# Editing a minibinder against an archaeal C-glycoside deglycosidase domain

The target was a C-glycoside deglycosidase beta subunit domain-containing protein from a Candidatus Bathyarchaeota archaeon.

Target sequence: MAEKHFASEEDFGQFMKDVQLVADLLLLPNKEMENVDLDGDGQIDGFQFELGNPLYTAQPLSSIRGFSLAINGEEIDPEKITFILRKNRINLKSVSTIPELWWRYGEIIHVFVEKPGGLKPGKYQVECSLTMTPAFYTFYPENTALSTRTTMIVK

Starting minibinder: MPFDYFKSLFKQLSPDEFFVIVEDWLLKLKDIVRRRKKPDPEEVKEVIERIGRILKFLWKNYKESRQ

The two are predicted to dock like this:
Amino acid sequence: MAEKHFASEEDFGQFMKDVQLVADLLLLPNKEMENVDLDGDGQIDGFQFELGNPLYTAQPLSSIRGFSLAINGEEIDPEKITFILRKNRINLKSVSTIPELWWRYGEIIHVFVEKPGGLKPGKYQVECSLTMTPAFYTFYPENTALSTRTTMIVK
Amino acid sequence: MPFDYFKSLFKQLSPDEFFVIVEDWLLKLKDIVRRRKKPDPEEVKEVIERIGRILKFLWKNYKESRQ
Repeated sequence: MAEKHFASEEDFGQFMKDVQLVADLLLLPNKEMENVDLDGDGQIDGFQFELGNPLYTAQPLSSIRGFSLAINGEEIDPEKITFILRKNRINLKSVSTIPELWWRYGEIIHVFVEKPGGLKPGKYQVECSLTMTPAFYTFYPENTALSTRTTMIVK
Repeated sequence: MPFDYFKSLFKQLSPDEFFVIVEDWLLKLKDIVRRRKKPDPEEVKEVIERIGRILKFLWKNYKESRQ
């Protein structure tokens, strides 16, 4: 019985580290956040950033099982988070219930965070986690969160 | 993902399924590069190196799982 020469656990550790770094680039493809006047009333309603589809194929939004966001260590109330996909504005708590709206390959969701006055210019540590099913075409088990932590900028 | 779970996945892969996984990583590379309007050559180089290392690791495990 010749079960041998699989990559070592050390090599697997490096593989997972490389996968995690690539996930960072896929989830948060643009490191700039912007303050936005979402409803056009002349006042900044909050800020937004781009969220990339981390899967190679289109998935319905109902594949999103969870999303969490922290800015400089402070968790953002999910009630203040809206996903903007094309012309659709979908509160985070409703995202998992929408099977007919598809997140296409290479497509960006704008994550809008309600915050009157937005963010002051500067650098922010952004942590986000996205749980999706099905992730059949990746090495992630179902419901495994794709997580990243990176520095983002408001100009 | 636990390493034992990873190894069990490789023992079950057909050649067609492995090819899909490889294509997925190549499309991820394309997506990262394509979405940057003026990509930094050093960032692109690093991403190529990391995805290349990922593919090499996947190939090594796939080939060895067939013995």

All structures and binding effects described here were computed, and none is an experimental finding.

## Variant 1

W25->L + K28->M edited helix 2 of the starting binder, which served as the reference, the best design so far. W25 had rested on target V19 and V22, and K28 on target L26. The result was a large predicted loss, so the reference stood. No reliable binding arrangement emerged, perhaps because leucine could not cover the hydrophobic surface that tryptophan had.

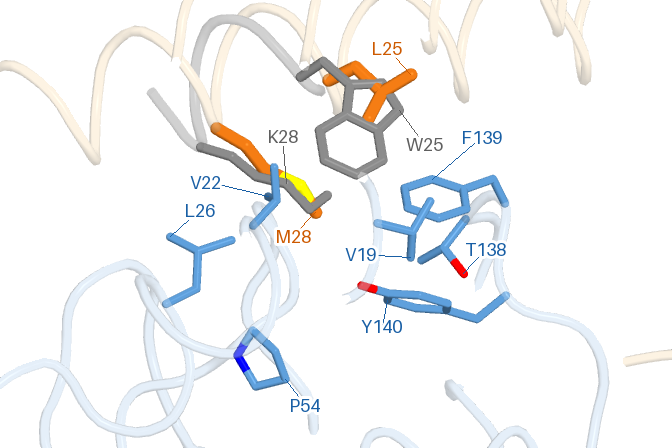
W25->L + K28->M near target V19, V22 and L26, with old side chains gray, new ones orange and target residues blue. Here and below, any dashes link polar atoms that lie close in one sampled model; the text follows the consensus of the predictions, so the two can differ.

## Variant 2

K7->L + S65->R replaced a helix 1 lysine lying against target F6 and a helix 3 serine with no lasting target contact. Predicted affinity was essentially unchanged, and neither edit was kept. Neither new side chain engaged the target, suggesting that the lysine's contact was dispensable.

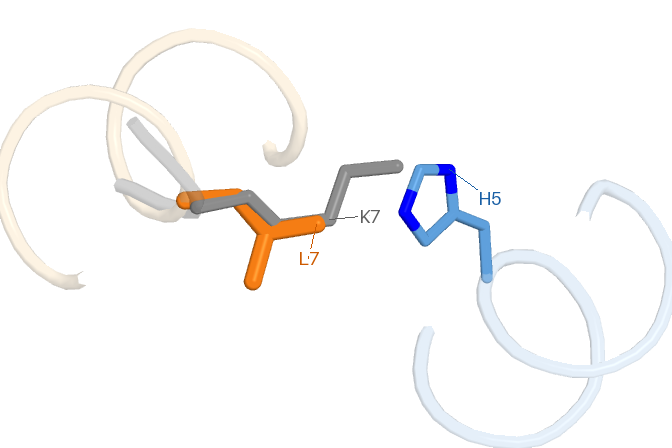
K7->L near target H5, with the old binder overlaid on the new pose.

## Variant 3

M1->Q + I54->H altered the binder's N-terminus, which touched target F139, and a helix 3 residue seated on target F15, D18 and V19. The pair was expected to reduce affinity sharply and was dropped. The binder could not be placed with confidence. A polar ring probably suited the largely hydrophobic seat of I54 poorly, though that edit was not tested alone.

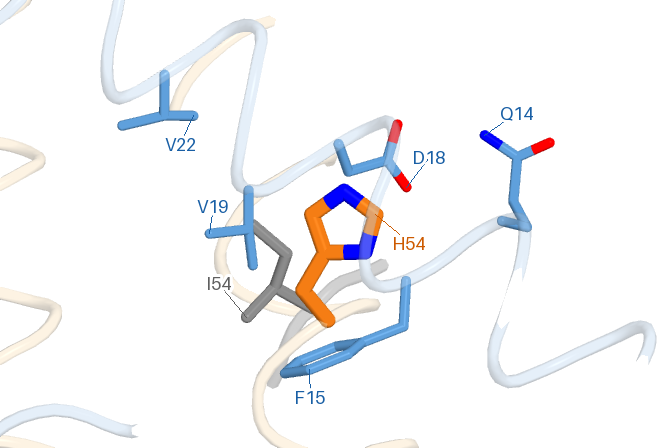
I54->H among target F15, D18 and V19, overlaid on the reference pose.

## Variant 4

M1->S + K28->N removed the methionine beside target F139 and the lysine beside target L26. With no appreciable predicted change, the reference stayed. S1 lost touch with the target, while N28 retained target L26 and hydrogen-bonded to target Y56. Gains and losses may have cancelled, but neither original side chain appeared indispensable.

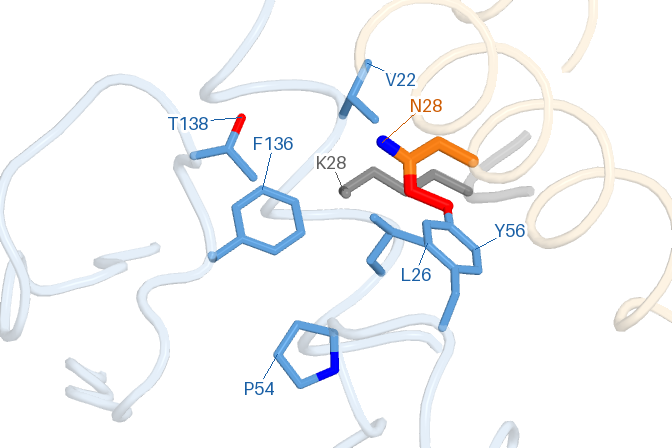
K28->N beside target L26 and Y56.

## Variant 5

F3->L + W25->F shrank two aromatic residues. In helix 1, F3 had covered target A7, S8, E9 and F12, while W25 had covered target V19 and V22. This brought a predicted gain, and the variant became the reference.

L3 kept target E9 and F12. F25 kept target V19 and reached Y137 and F139, and binder M1 added target M16 and Y140. A compact aromatic ring may have fitted well between the target's helix and its aromatic loop, although the credit could not be divided between the edits.

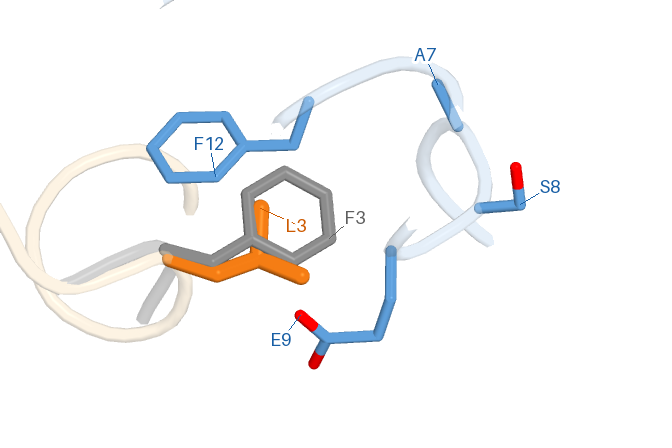
F3->L beside target A7, S8, E9 and F12.

## Variant 6

K7->D + S65->V changed two binder residues that both now touched target F6. A predicted loss followed, and the edits were discarded. Both replacements still touched that ring, but binder M1 left target F12 and Y140, and binder F25 left target Y137. The local contacts did not explain these more distant changes.

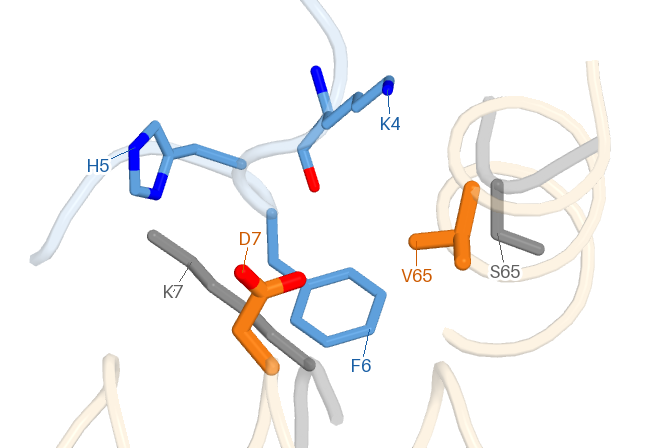
K7->D + S65->V around target K4, H5 and F6.

## Variant 7

In M1->I + R50->D, the outgoing methionine had spread over target F12, M16, F139, Y140 and P141. The helix 3 arginine had lain along target L21 and formed a salt bridge with D18. The predicted loss was large, and the reference stood. No dependable complex was modelled. Charge reversal was a likely cause, since an aspartate would repel target D18.

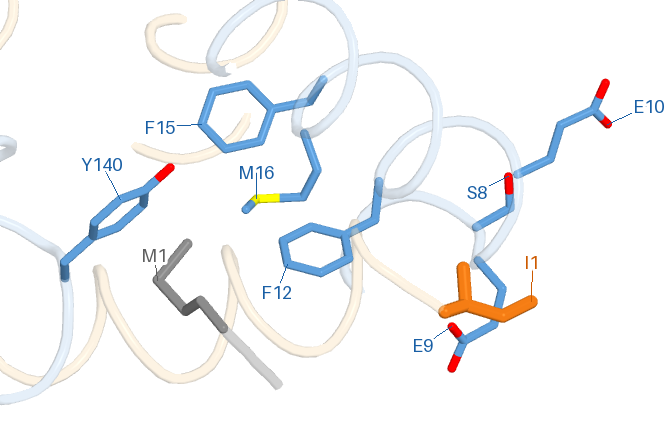
M1->I near target F12, M16 and Y140, overlaid on the reference pose.

## Variant 8

I32->F + V47->K enlarged a helix 2 residue resting on target L25 and L26 and a helix 3 residue that grazed target L25. The variant was expected to reduce affinity and was set aside. F32 kept only target L25, while K47 packed there too and formed a salt bridge with target D24. The binder shifted, and its F25 lost target V19. Extra bulk may have cost more than the charge pair supplied.

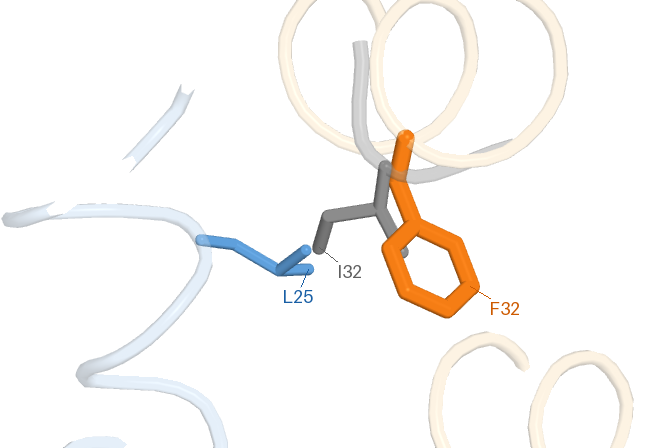
I32->F beside target L25, with the old binder overlaid on the new pose.

## Variant 9

M1->W + P2->L rebuilt the binder's N-terminus, where M1 lay among target F12, M16 and the F139 loop, and P2 brushed target F12. Affinity was predicted to fall steeply, so neither edit survived. The binding position became uncertain. Tryptophan may have crowded the site, or the terminus may have needed proline's rigidity.

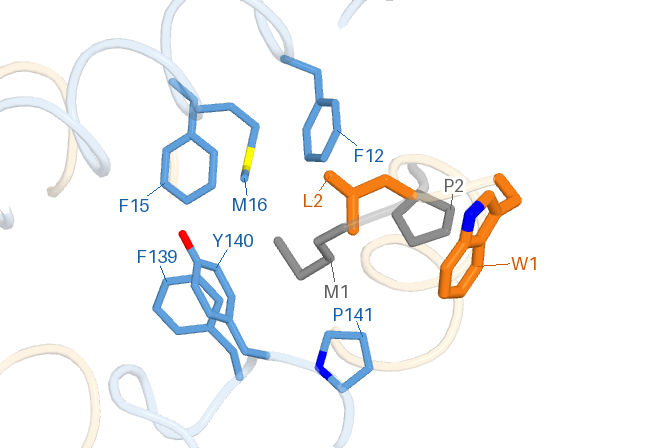
M1->W + P2->L near target F12, M16 and F139, overlaid on the reference pose.

## Variant 10

L3->M + R35->Q replaced the leucine on target E9 and F12 and a loop arginine that hydrogen-bonded to the backbone of target L26 and N53. The outcome was a predicted loss, leaving the reference in place. M3 added target A7 and S8, but Q35 only skimmed target P29. The shorter, neutral glutamine presumably could not replace arginine's hydrogen bonds, and methionine's wider reach did not compensate.

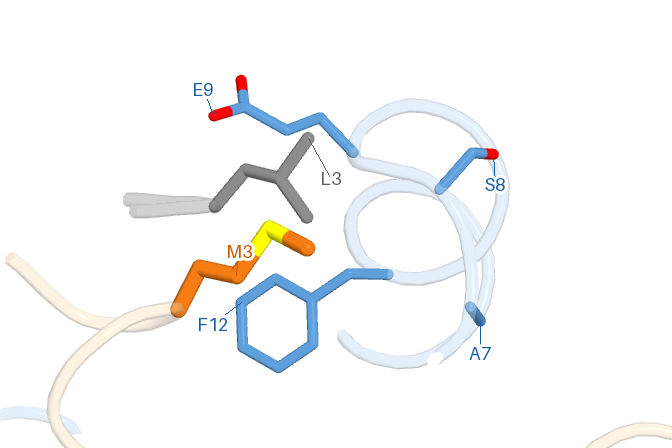
L3->M beside target A7, S8, E9 and F12.

## Variant 11

I32->V + E64->K shortened the residue spanning target L25 and L26 and reversed a helix 3 charge loosely adjoining target K4 through A7. This variant was expected to reduce affinity and was not retained. V32 held only target L26, and K64 just brushed target F6. Like phenylalanine, valine reached only one leucine, suggesting that isoleucine had the shape to bridge both.

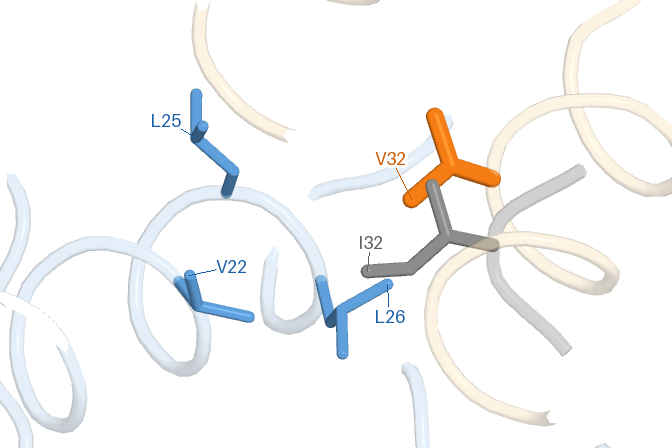
I32->V near target V22, L25 and L26.

## Variant 12

L27->H + L58->A exchanged a helix 2 leucine on target Y56 and a helix 3 leucine on target F15. A large predicted loss ruled the pair out. No convincing pose remained. Both edits withdrew hydrophobic surface from aromatic partners, so either could have been responsible.

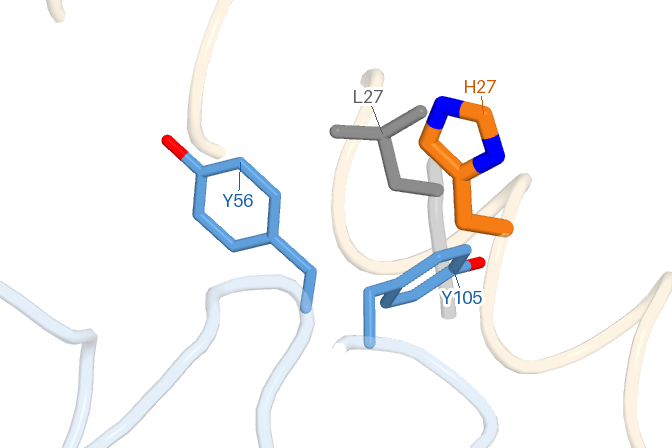
L27->H beside target Y56 and Y105.

## Variant 13

L3->M + L9->F edited helix 1, where L3 met target E9 and F12 and L9 met target F139. The pair gave a predicted loss and was dropped. M3 kept the same partners, and F9 added target Y137, while binder F25 and K28 both lost it. The new ring may have competed for that tyrosine, although M3 had now appeared in two unfavorable variants.

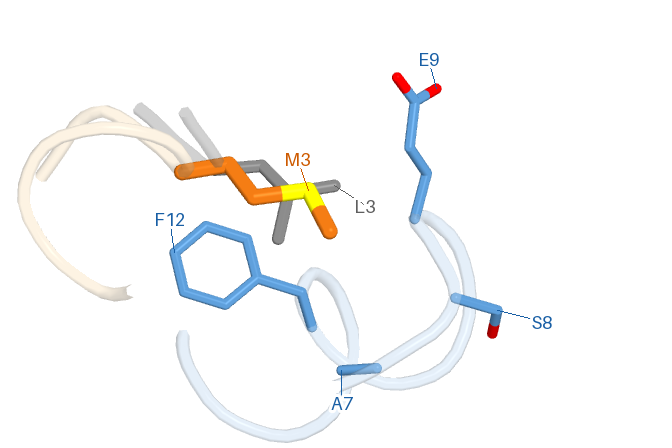
L3->M near target E9 and F12.

## Variant 14

I54->L + F57->M made conservative substitutions in helix 3. I54 had sat on target F15, D18 and V19, and F57 on target A7, D11, F12 and F15. They were expected to reduce affinity greatly, and the reference held. The model found no trustworthy placement. Since both replacements were hydrophobic, the surface around target F15 probably demanded particular shapes as well.

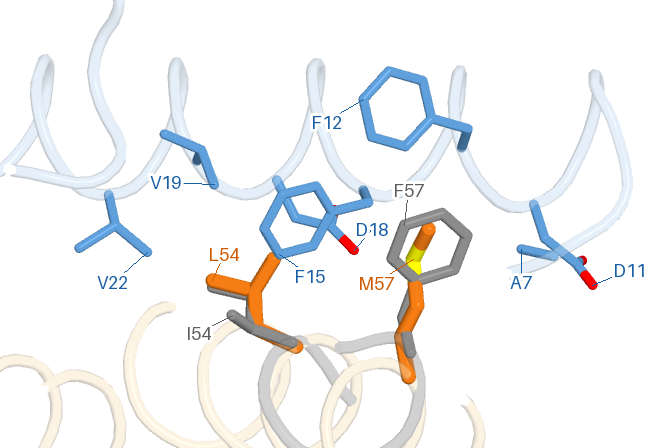
I54->L + F57->M near target F12, F15 and V19.

## Variant 15

K38->A + V47->A trimmed a loop lysine with no persistent target contact and the helix 3 valine at the edge of target L25. The variant was expected to enhance affinity substantially and became the reference.

A38 made no steady contact, and A47 still only grazed target L25. However, binder E43 and E46 now packed against that leucine, and E43 formed a salt bridge with target K31. Some contacts between the binder's N-terminal end and the target's aromatic loop disappeared. A smaller residue at 47 may have let helix 3 settle closer, consistent with the predicted loss when lysine was there, but neither alanine was tested separately.

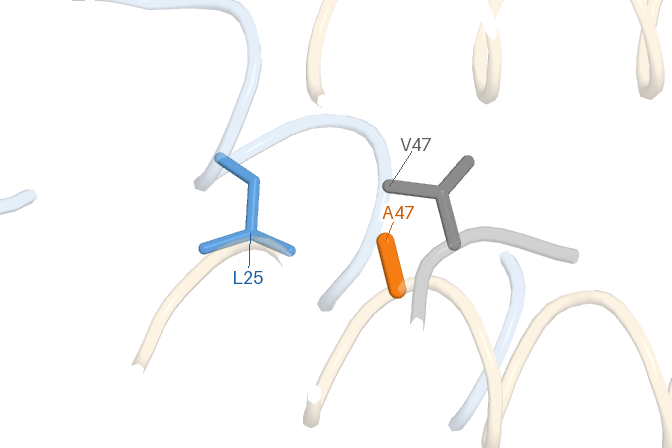
V47->A beside target L25.

## Variant 16

L58->M + R66->K changed the leucine against target F15 and a helix 3 arginine without a regular target partner. The predicted effect was a loss, and both edits were discarded. M58 still met target F15 and K66 stayed uninvolved, but binder D31 lost target Y56 and binder R53 lost target Q14. Flexible methionine may have supported the interface less firmly than leucine.

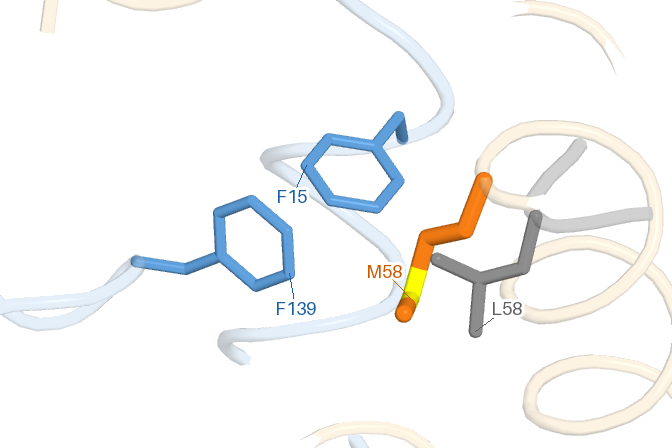
L58->M near target F15 and F139.

## Variant 17

P2->Q + Q12->S replaced the proline skimming target F12 and a helix 1 glutamine that made no steady target contact. The variant showed a large predicted loss and went no further. Q2 packed on target F12, and S12 remained unengaged. These contacts did not explain the drop, though both variants lacking P2 had fared badly, hinting at a conformational role.

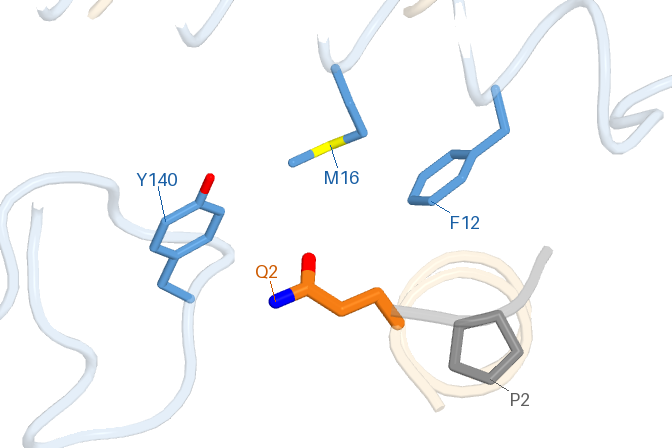
P2->Q near target F12, M16 and Y140, with the old binder overlaid on the new pose.

## Variant 18

F25->L + K60->I removed the ring lying on target V19 and F139 and a helix 3 lysine lying on target F6. The edits were expected to reduce affinity markedly and were rejected. Neither replacement maintained a target contact. Leucine at binder position 25 had now accompanied two large predicted losses, suggesting that only the aromatic residues tried reached far enough.

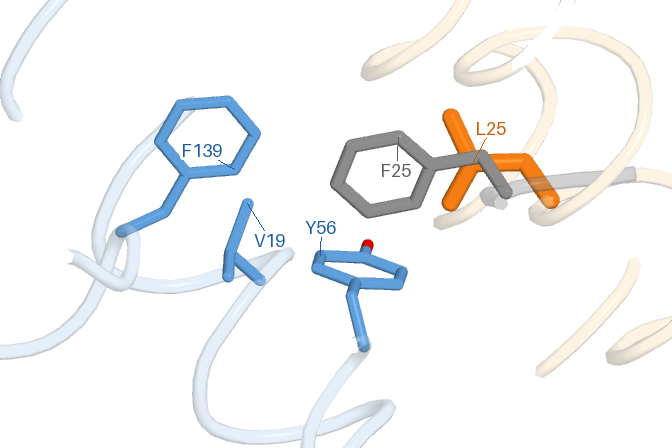
F25->L near target V19, Y56 and F139.

## Variant 19

F10->K + K37->Y changed a helix 1 phenylalanine that no longer held a steady target contact and a loop lysine brushing target N30. A large predicted loss left the reference unchanged. K10 reached target F12, while Y37 only grazed target N30 and E32. The binder moved, its L3 leaving target E9 and F12 and its M1 leaving target F139. F10 may have helped position helix 1 from within the binder.

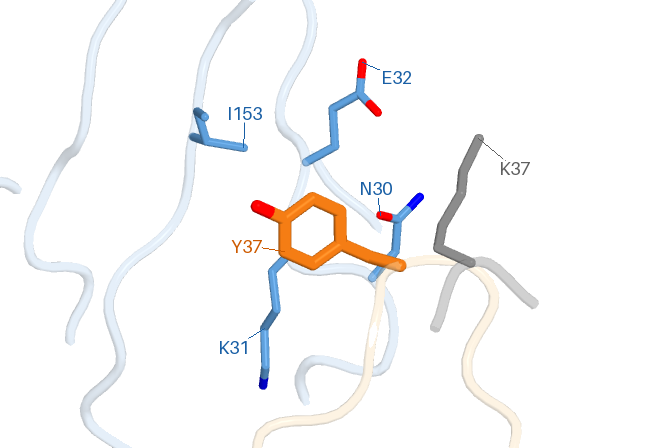
K37->Y near target N30, K31 and E32.

## What the target favored

The best design was variant 15, carrying F3->L + W25->F + K38->A + V47->A. It showed a large predicted gain over the start and a confidently modelled interface.

Final minibinder: MPLDYFKSLFKQLSPDEFFVIVEDFLLKLKDIVRRRKAPDPEEVKEAIERIGRILKFLWKNYKESRQ

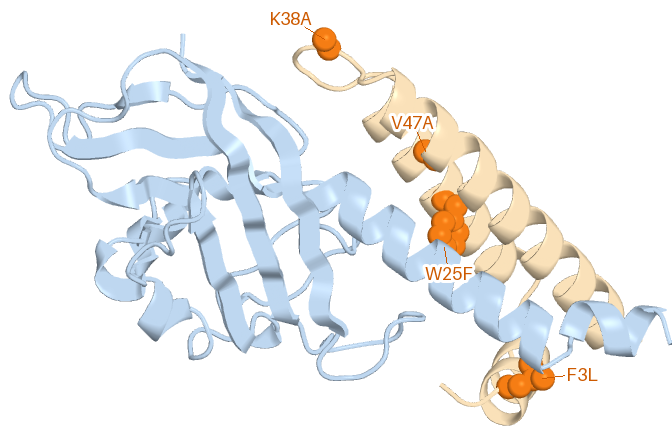
The final complex, with the target pale blue, the binder pale orange and side chains differing from the start as orange spheres.

The predictions favored closely fitted hydrophobic side chains along the target's N-terminal helical surface. Binder F6, I54, F57 and L58 surrounded target F15, and L3 rested on target F12. An aromatic residue at binder position 25, phenylalanine in the best design, joined target V19 to F139. Binder I32 bridged target L25 and L26, and binder L27 lay against target Y56 and Y105.

Around this core, the models favored positive binder residues R50 and R53 opposite target D18, and negative E43 opposite target K31. A small residue at binder position 47 accompanied the largest predicted gain. Binder positions 1, 7, 28 and 65 each tolerated at least one substitution.

Because edits came in pairs, individual effects remained inferences. The predictions nevertheless argued against leucine at binder position 25, an acid at 50, added bulk at 32 and 47, and replacement of P2 or F10. Above all, they disfavored disturbing binder I54, F57 and L58, even with similar hydrophobic residues.